The target is a cyclic nucleotide-binding domain-containing protein from Bacteroidales: MDSMYDVLLQLPIFQGVSRNKISELIEKMKFHFLKYPDGEKIVTSGEECNHLKFLISGEIRSELITQNEKMRITELIQAPNVIAPDHLFGRDTYFPANLYAVGTVGIMQIEKASVIQMLQEEPIFLINLLNILSRRSQKALESFTALSSNDLKERLAFWVLSLTQQKSVDIRIICKQKDLYAFFGVQRSVFLSTLDELKEDGIIDYNAKEIIILDRSRLKDMLLGTSKDDF

The starting design is an 80-residue helical minibinder: SIYDRVKQEIKKQIPGLSGEILIVIIEDIFFILLTAKDPTEEFKKVLEEDFPELSPEQRKKILEIAKEAFEEMDDEVNNN

The two are predicted to dock like this:
Amino acid sequence: MDSMYDVLLQLPIFQGVSRNKISELIEKMKFHFLKYPDGEKIVTSGEECNHLKFLISGEIRSELITQNEKMRITELIQAPNVIAPDHLFGRDTYFPANLYAVGTVGIMQIEKASVIQMLQEEPIFLINLLNILSRRSQKALESFTALSSNDLKERLAFWVLSLTQQKSVDIRIICKQKDLYAFFGVQRSVFLSTLDELKEDGIIDYNAKEIIILDRSRLKDMLLGTSKDDF
Amino acid sequence: SIYDRVKQEIKKQIPGLSGEILIVIIEDIFFILLTAKDPTEEFKKVLEEDFPELSPEQRKKILEIAKEAFEEMDDEVNNN
């Protein structure tokens, strides 16, 4: 049987942390254990993020809706994982997406105050969290600058990859085609020609209502430069 | 917290259990709670296979404490 340690040690925030330290944290900190049945909403977009949440078992469907409400990006997030660690601190501490249980989901979570105590007492957690946050910031900057590229394939790749988790599956972009090519600032014919090329290569499928990412890894290979591993 | 309640109840009903074994048992309870389709049956197997130092009476006491924790978690989700 796998242990709690085996699951948690797969997460970047616990990288380099001993089993004894993890046991001390679980005993010392006020962890909460939550179980969600299939289909239940775990968090609502815009809900205040007061806990650091760990996906221990099961799968979560994430639904991100853009501010203009014209685009919906969904993905399937698999355990083990951490949920929205970049929305626990800062000025805007709200969940960015709706999260739904797919099958039975097991969550372990701790209050923000306990996270602060953990970071103060154990420098490795502070360093791991800073690295996680820094990588996300660097990814966001690179994605922003890539949107000025003349290469639509590259812009689409950066955009999708910046909005989705590494190794996530069943990624879908649900949007009217006109809203997408307007967003990218290209003519309809250029947009559809680009999608057809990606479809011919087996990277995506699409129809009038959605784009389905069939091979996230190959989409990542389209990125230029040295930051591919962060996507 | 439910973790603390489980810990204290095991300590109460099985005084003299080593702290190291107690910690492992509690961690197994909550891992099984989060991962198993049938937590009670899975934990019963774990108690028999991984804790040979426990008597059958001690295993029964721990299993009953764990079953209450499993039921409490189900009620919390359903009532929220």

The site spans the target's N-terminal residues, a helix carrying S23, I26 and E27, and strands carrying H32 to K35, I56, S57 and G106 to M108. The binder meets it with its first, second and fourth helices. All structures and binding changes here are computed predictions, not observations. Each design makes substitutions in the baseline, the best binder so far, and is compared with it.

Q: What happens with Y to I at position 3 and T to H at position 35?

A: The predicted effect is strongly negative, and the baseline stands. Binder Y3 lies against target I26 and E27, and binder T35 against target S57. After the substitutions, no binding arrangement can be modelled reliably, and either could be responsible.

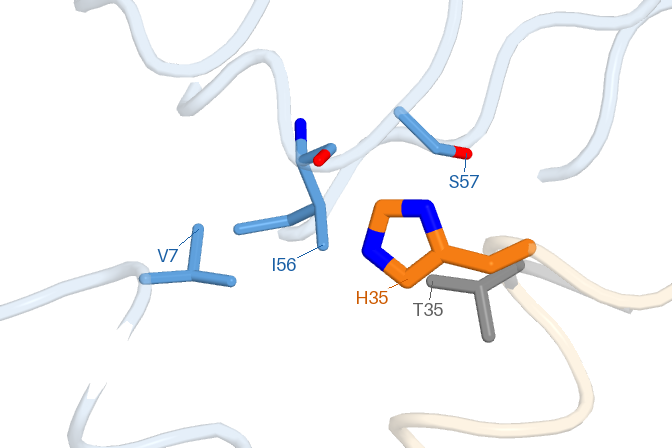
T to H at position 35, overlaid on the baseline pose near target V7, I56 and S57, with the old side chain gray, the new one orange and target residues blue. These views use one predicted model apiece and draw its polar contacts as dashes; the text counts only contacts that most of the models share.

Q: How about Y to D at position 3 and F to Y at position 30?

A: This pair is computed to be highly unfavorable and is dropped. The binder's placement becomes uncertain. Aspartate would bring a negative charge near target E27, while tyrosine adds a hydroxyl to the ring that meets target F33. Either might suit its surroundings poorly.

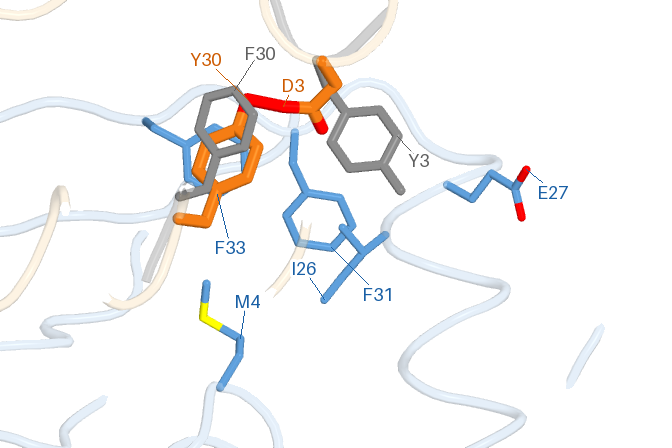
Y to D at position 3 and F to Y at position 30, overlaid on the baseline pose near target M4, I26, E27 and F33.

Q: What follows from I to N at position 23, V to N at position 24 and L to Y at position 33?

A: The predicted effect is positive, and all three enter the baseline. Binder L33 offers only a backbone hydrogen bond to target K35. Tyrosine keeps that bond and also rests against target F33 and K35, plausibly because its broad ring can cover both aromatic and aliphatic surface. Neither asparagine holds a steady target contact, though their contribution cannot be excluded.

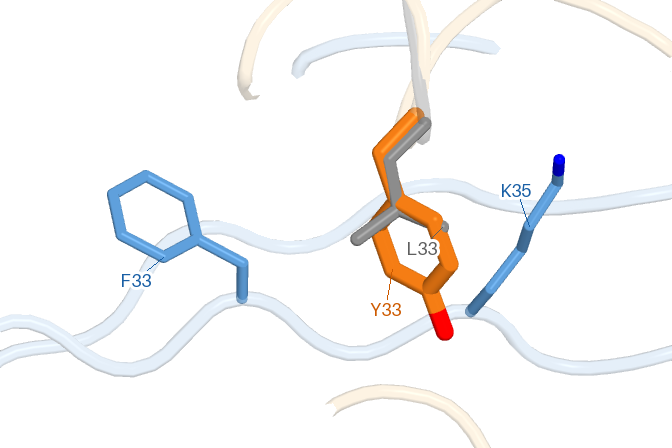
L to Y at position 33, with target F33 and K35.

Q: What comes of S to K at position 1, A to D at position 36 and P to L at position 39?

A: The combination is computed to be unfavorable and is set aside. Binder K1 gains hydrogen bonds to the backbone of target E27 and M29, while positions 36 and 39 keep their contacts with target K35. Other interactions shift in both directions, leaving no clear explanation for the decline.

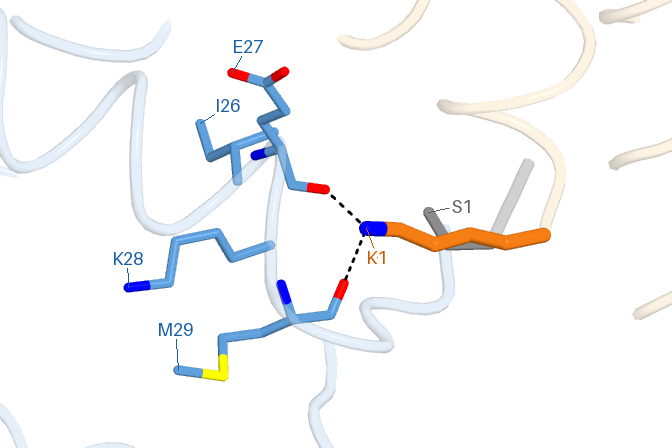
S to K at position 1, with target I26, E27, K28 and M29.

Q: Suppose the binder takes K to R at position 7 and E to R at position 27?

A: The predicted effect is negative, so the baseline holds. Binder R7 preserves the salt bridge to target E27. Binder R27 contacts target Y5 but loses the glutamate's contacts with target M4. A long, positive side chain may fit poorly here, near target R19, though neither substitution is tested alone.

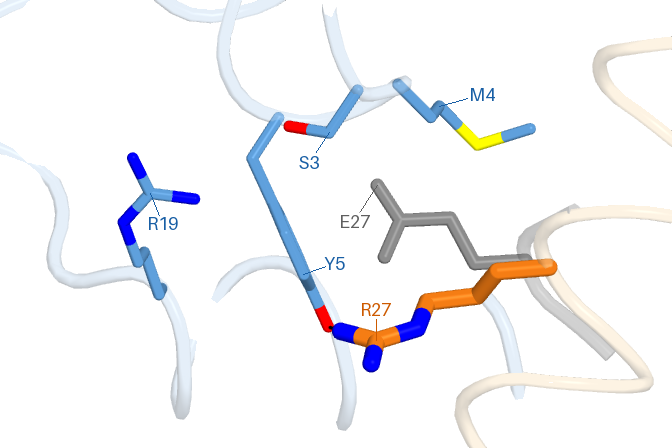
E to R at position 27, with target S3, M4, Y5 and R19.

Q: What do Y to L at position 3 and E to Q at position 76 do?

A: They are computed to be very unfavorable, and neither is kept. In the baseline, binder Y3 covers target I26 and E27, and binder E76 hydrogen-bonds to target H32. The new design has no dependable modelled position. Three different replacements of Y3 have now accompanied large losses, suggesting that the tyrosine matters.

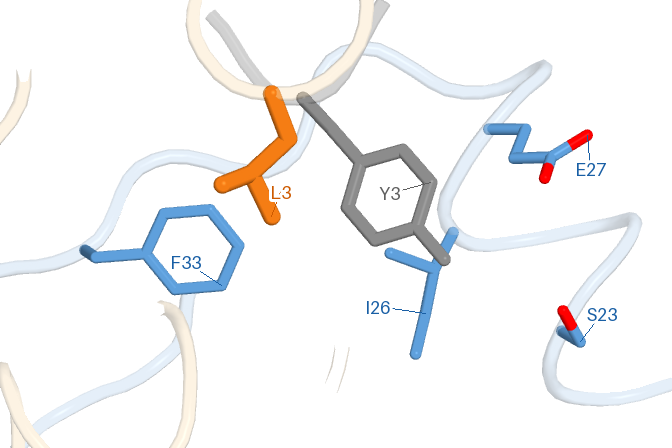
Y to L at position 3, with target S23, I26, E27 and F33.

Q: What about F to I at position 30 and I to V at position 32?

A: Here the predicted effect is positive, and both are carried forward. Binder F30 touches only target F33, whereas isoleucine reaches target M4 too. Its branched shape may fit better between these hydrophobic residues. Binder V32 gives up a marginal contact with target M1, and its share of the gain is unknown.

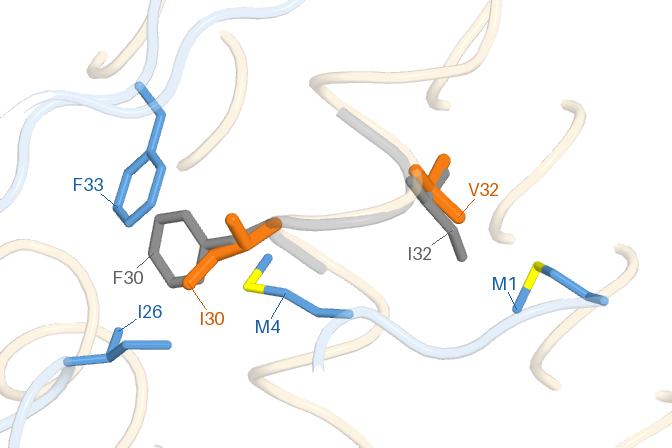
F to I at position 30 and I to V at position 32, with target M1, M4, I26 and F33.

Q: How does the binder fare with K to P at position 7 and F to V at position 31?

A: The predicted effect is sharply negative, leaving the baseline in place. No trustworthy complex emerges. Proline cannot make binder K7's salt bridge to target E27 and tends to disrupt helices. Valine has far less reach than binder F31, which spans target M1 to M4, V7 and I56.

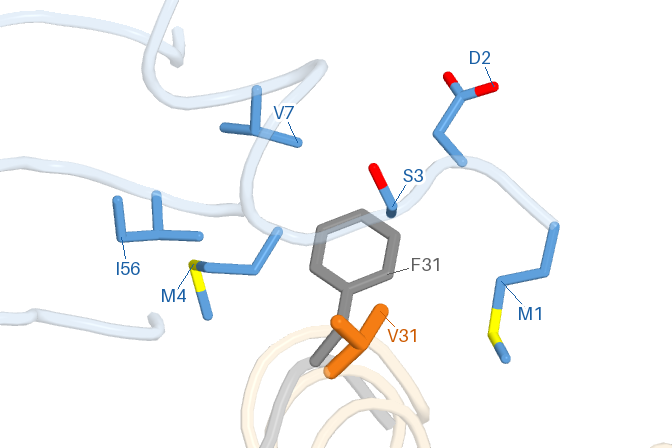
F to V at position 31, with target M1, D2, S3, M4, V7 and I56.

Q: And with F to L at position 31 and V to W at position 77?

A: The predicted effect is about neutral, and the baseline stays. Binder L31 retains target M1, S3 and M4 but loses D2, V7 and I56. Binder W77 touches target L34, just as valine does. Leucine may supply enough hydrophobic bulk, unless tryptophan is masking a cost.

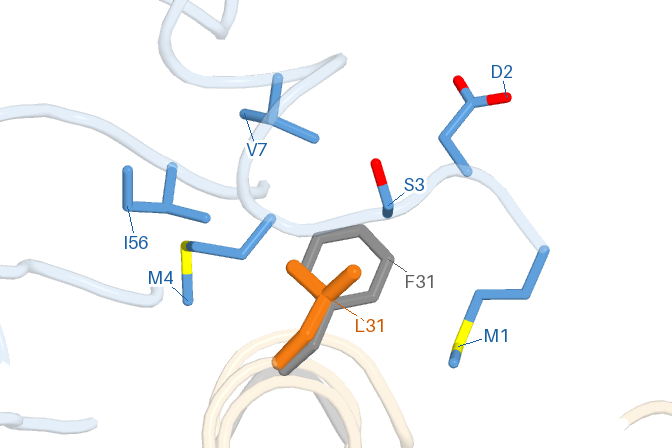
F to L at position 31, with target M1, D2, S3, M4, V7 and I56.

Q: What results from Y to W at position 3 and K to R at position 7?

A: The pair is computed to be strongly unfavorable and is discarded. Binder W3 leaves target I26 and E27 for target F33, which loses its contacts with binder I2 and M73. Binder R7 still touches target E27, but without a salt bridge. The larger ring may crowd out its neighbors, so being aromatic does not seem sufficient at position 3.

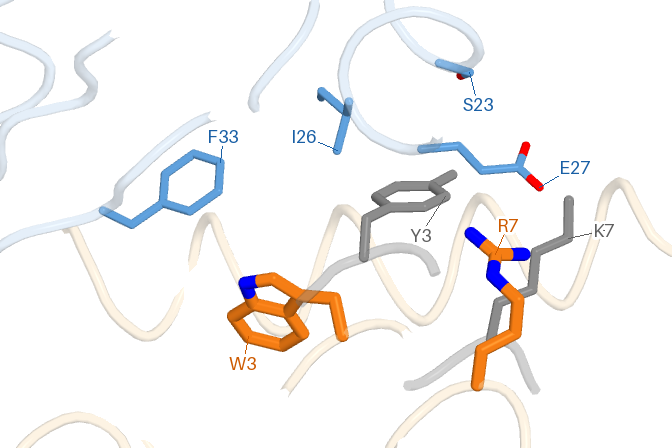
Y to W at position 3 and K to R at position 7, with target S23, I26, E27 and F33.

Q: What is the effect of Y to R at position 3, L to Y at position 34 and E to L at position 76?

A: A large negative effect is predicted, and none is adopted. The binder cannot be placed with confidence. Besides losing Y3, it puts a larger ring where its L34 nestles among target F33, I56 and G106, and its L76 side chain cannot hydrogen-bond to target H32. Any of these could contribute.

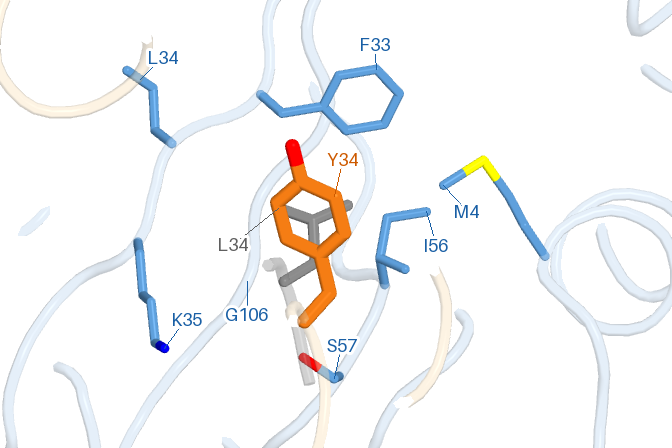
L to Y at position 34, with target F33, I56 and G106.

Q: What happens with I to L at position 2, D to P at position 28 and F to Q at position 31?

A: This set is computed to be very unfavorable, so the baseline remains. Binder L2 keeps its contact with target F33. Binder Q31 hydrogen-bonds to the backbone of target D2 but loses target M4, V7 and I56, suggesting a poor trade of hydrophobic contact for a polar bond. Binder P28 no longer grazes target M1 and may also distort the second helix.

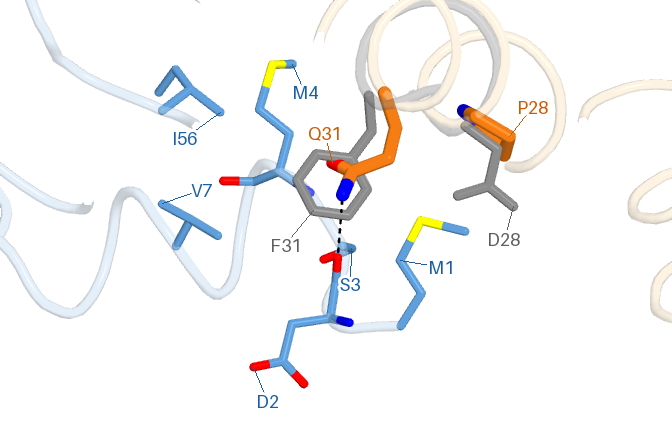
F to Q at position 31 and D to P at position 28, with target M1, D2, M4, V7 and I56.

Q: How about D to A at position 4, E to N at position 27 and F to L at position 31?

A: Essentially no change is predicted, and the baseline is retained. Binder A4 removes a negative charge beside target E27. Binder N27 exchanges a salt bridge to target R19 and a hydrogen bond to target S23 for contact with target M4. Binder L31 covers only target S3 and M4. Gains and losses may cancel.

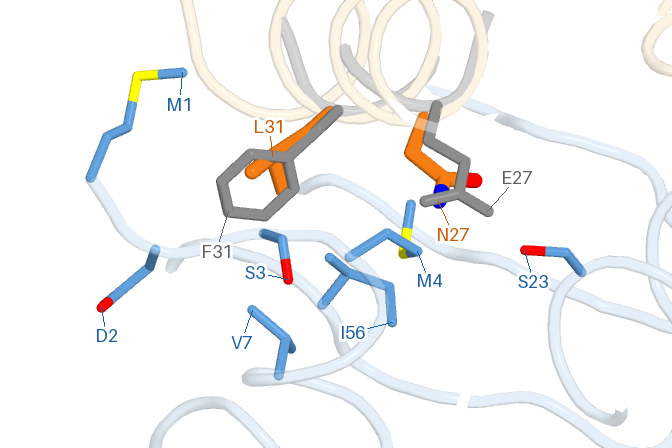
F to L at position 31 and E to N at position 27, with target M4, V7, S23 and I56.

Q: What follows from E to A at position 27 and E to D at position 76?

A: The pair is computed to be favorable and joins the baseline. Binder A27 gives up the bonds to target R19 and S23 and sits against target M4 and Y5. Binder Y3 and N23 now touch target S23, perhaps because the small alanine allows a closer fit. Binder D76 keeps the hydrogen bond to target H32 and may also contribute.

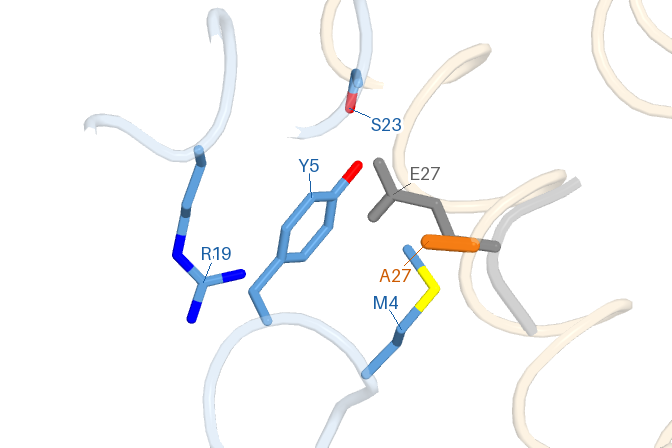
E to A at position 27, with target M4, Y5, R19 and S23.

Q: What comes of D to L at position 4 and I to Q at position 21?

A: The predicted effect is positive, and both are kept. Binder D4 sits close to the like-charged target E27, whereas leucine lies against that residue without repulsion. The earlier design with alanine here also removed the charge but showed no net gain, so leucine's added contact may matter. Position 21 has no lasting target contact before or after, though an indirect effect is possible.

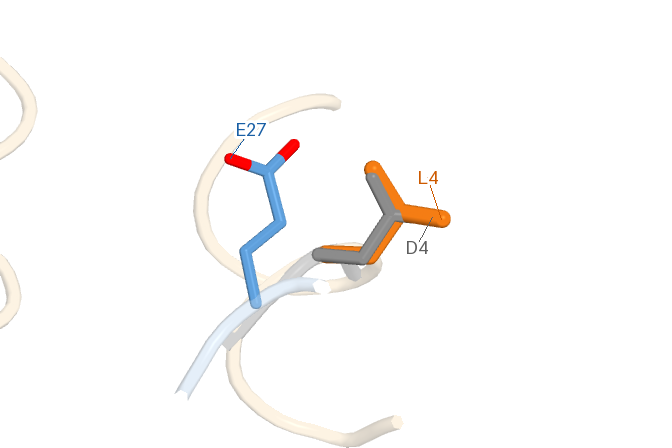
D to L at position 4, with target E27.

This design is the best overall, with a confidently modelled interface and predicted binding far better than at the start: SIYLRVKQEIKKQIPGLSGEQLNNIIADIIFVYLTAKDPTEEFKKVLEEDFPELSPEQRKKILEIAKEAFEEMDDDVNNN

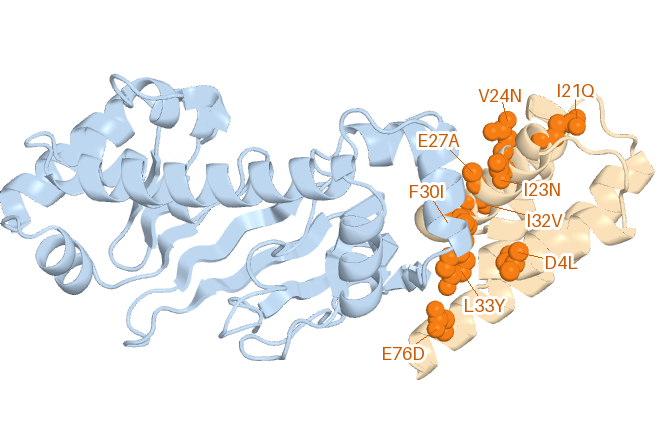
The final complex, with the target pale blue, the binder pale orange and side chains that differ from the start as orange spheres.

For this target, the predictions favor a hydrophobic center on the binder's second helix: small A27 against target M4 and Y5, branched I30 between target M4 and F33, and aromatic Y33 over target F33 and K35. Binder L34 meets target F33, I56 and G106. Binder position 31 appears to need a sizable hydrophobic side chain, with phenylalanine reaching target V7 and I56 and leucine tolerated.

On the binder's first helix, the predictions favor Y3 against target I26 and E27, with nonpolar L4 and positive K7 also facing that glutamate. On the fourth, aspartate or glutamate at position 76 hydrogen-bonds to target H32.

The substitutions to avoid, with the caveat that each came with others, are replacements of binder Y3, arginine at position 27, valine or glutamine at position 31, tyrosine at position 34 and prolines within the contacting helices. A negative charge beside target E27 also looks best left out.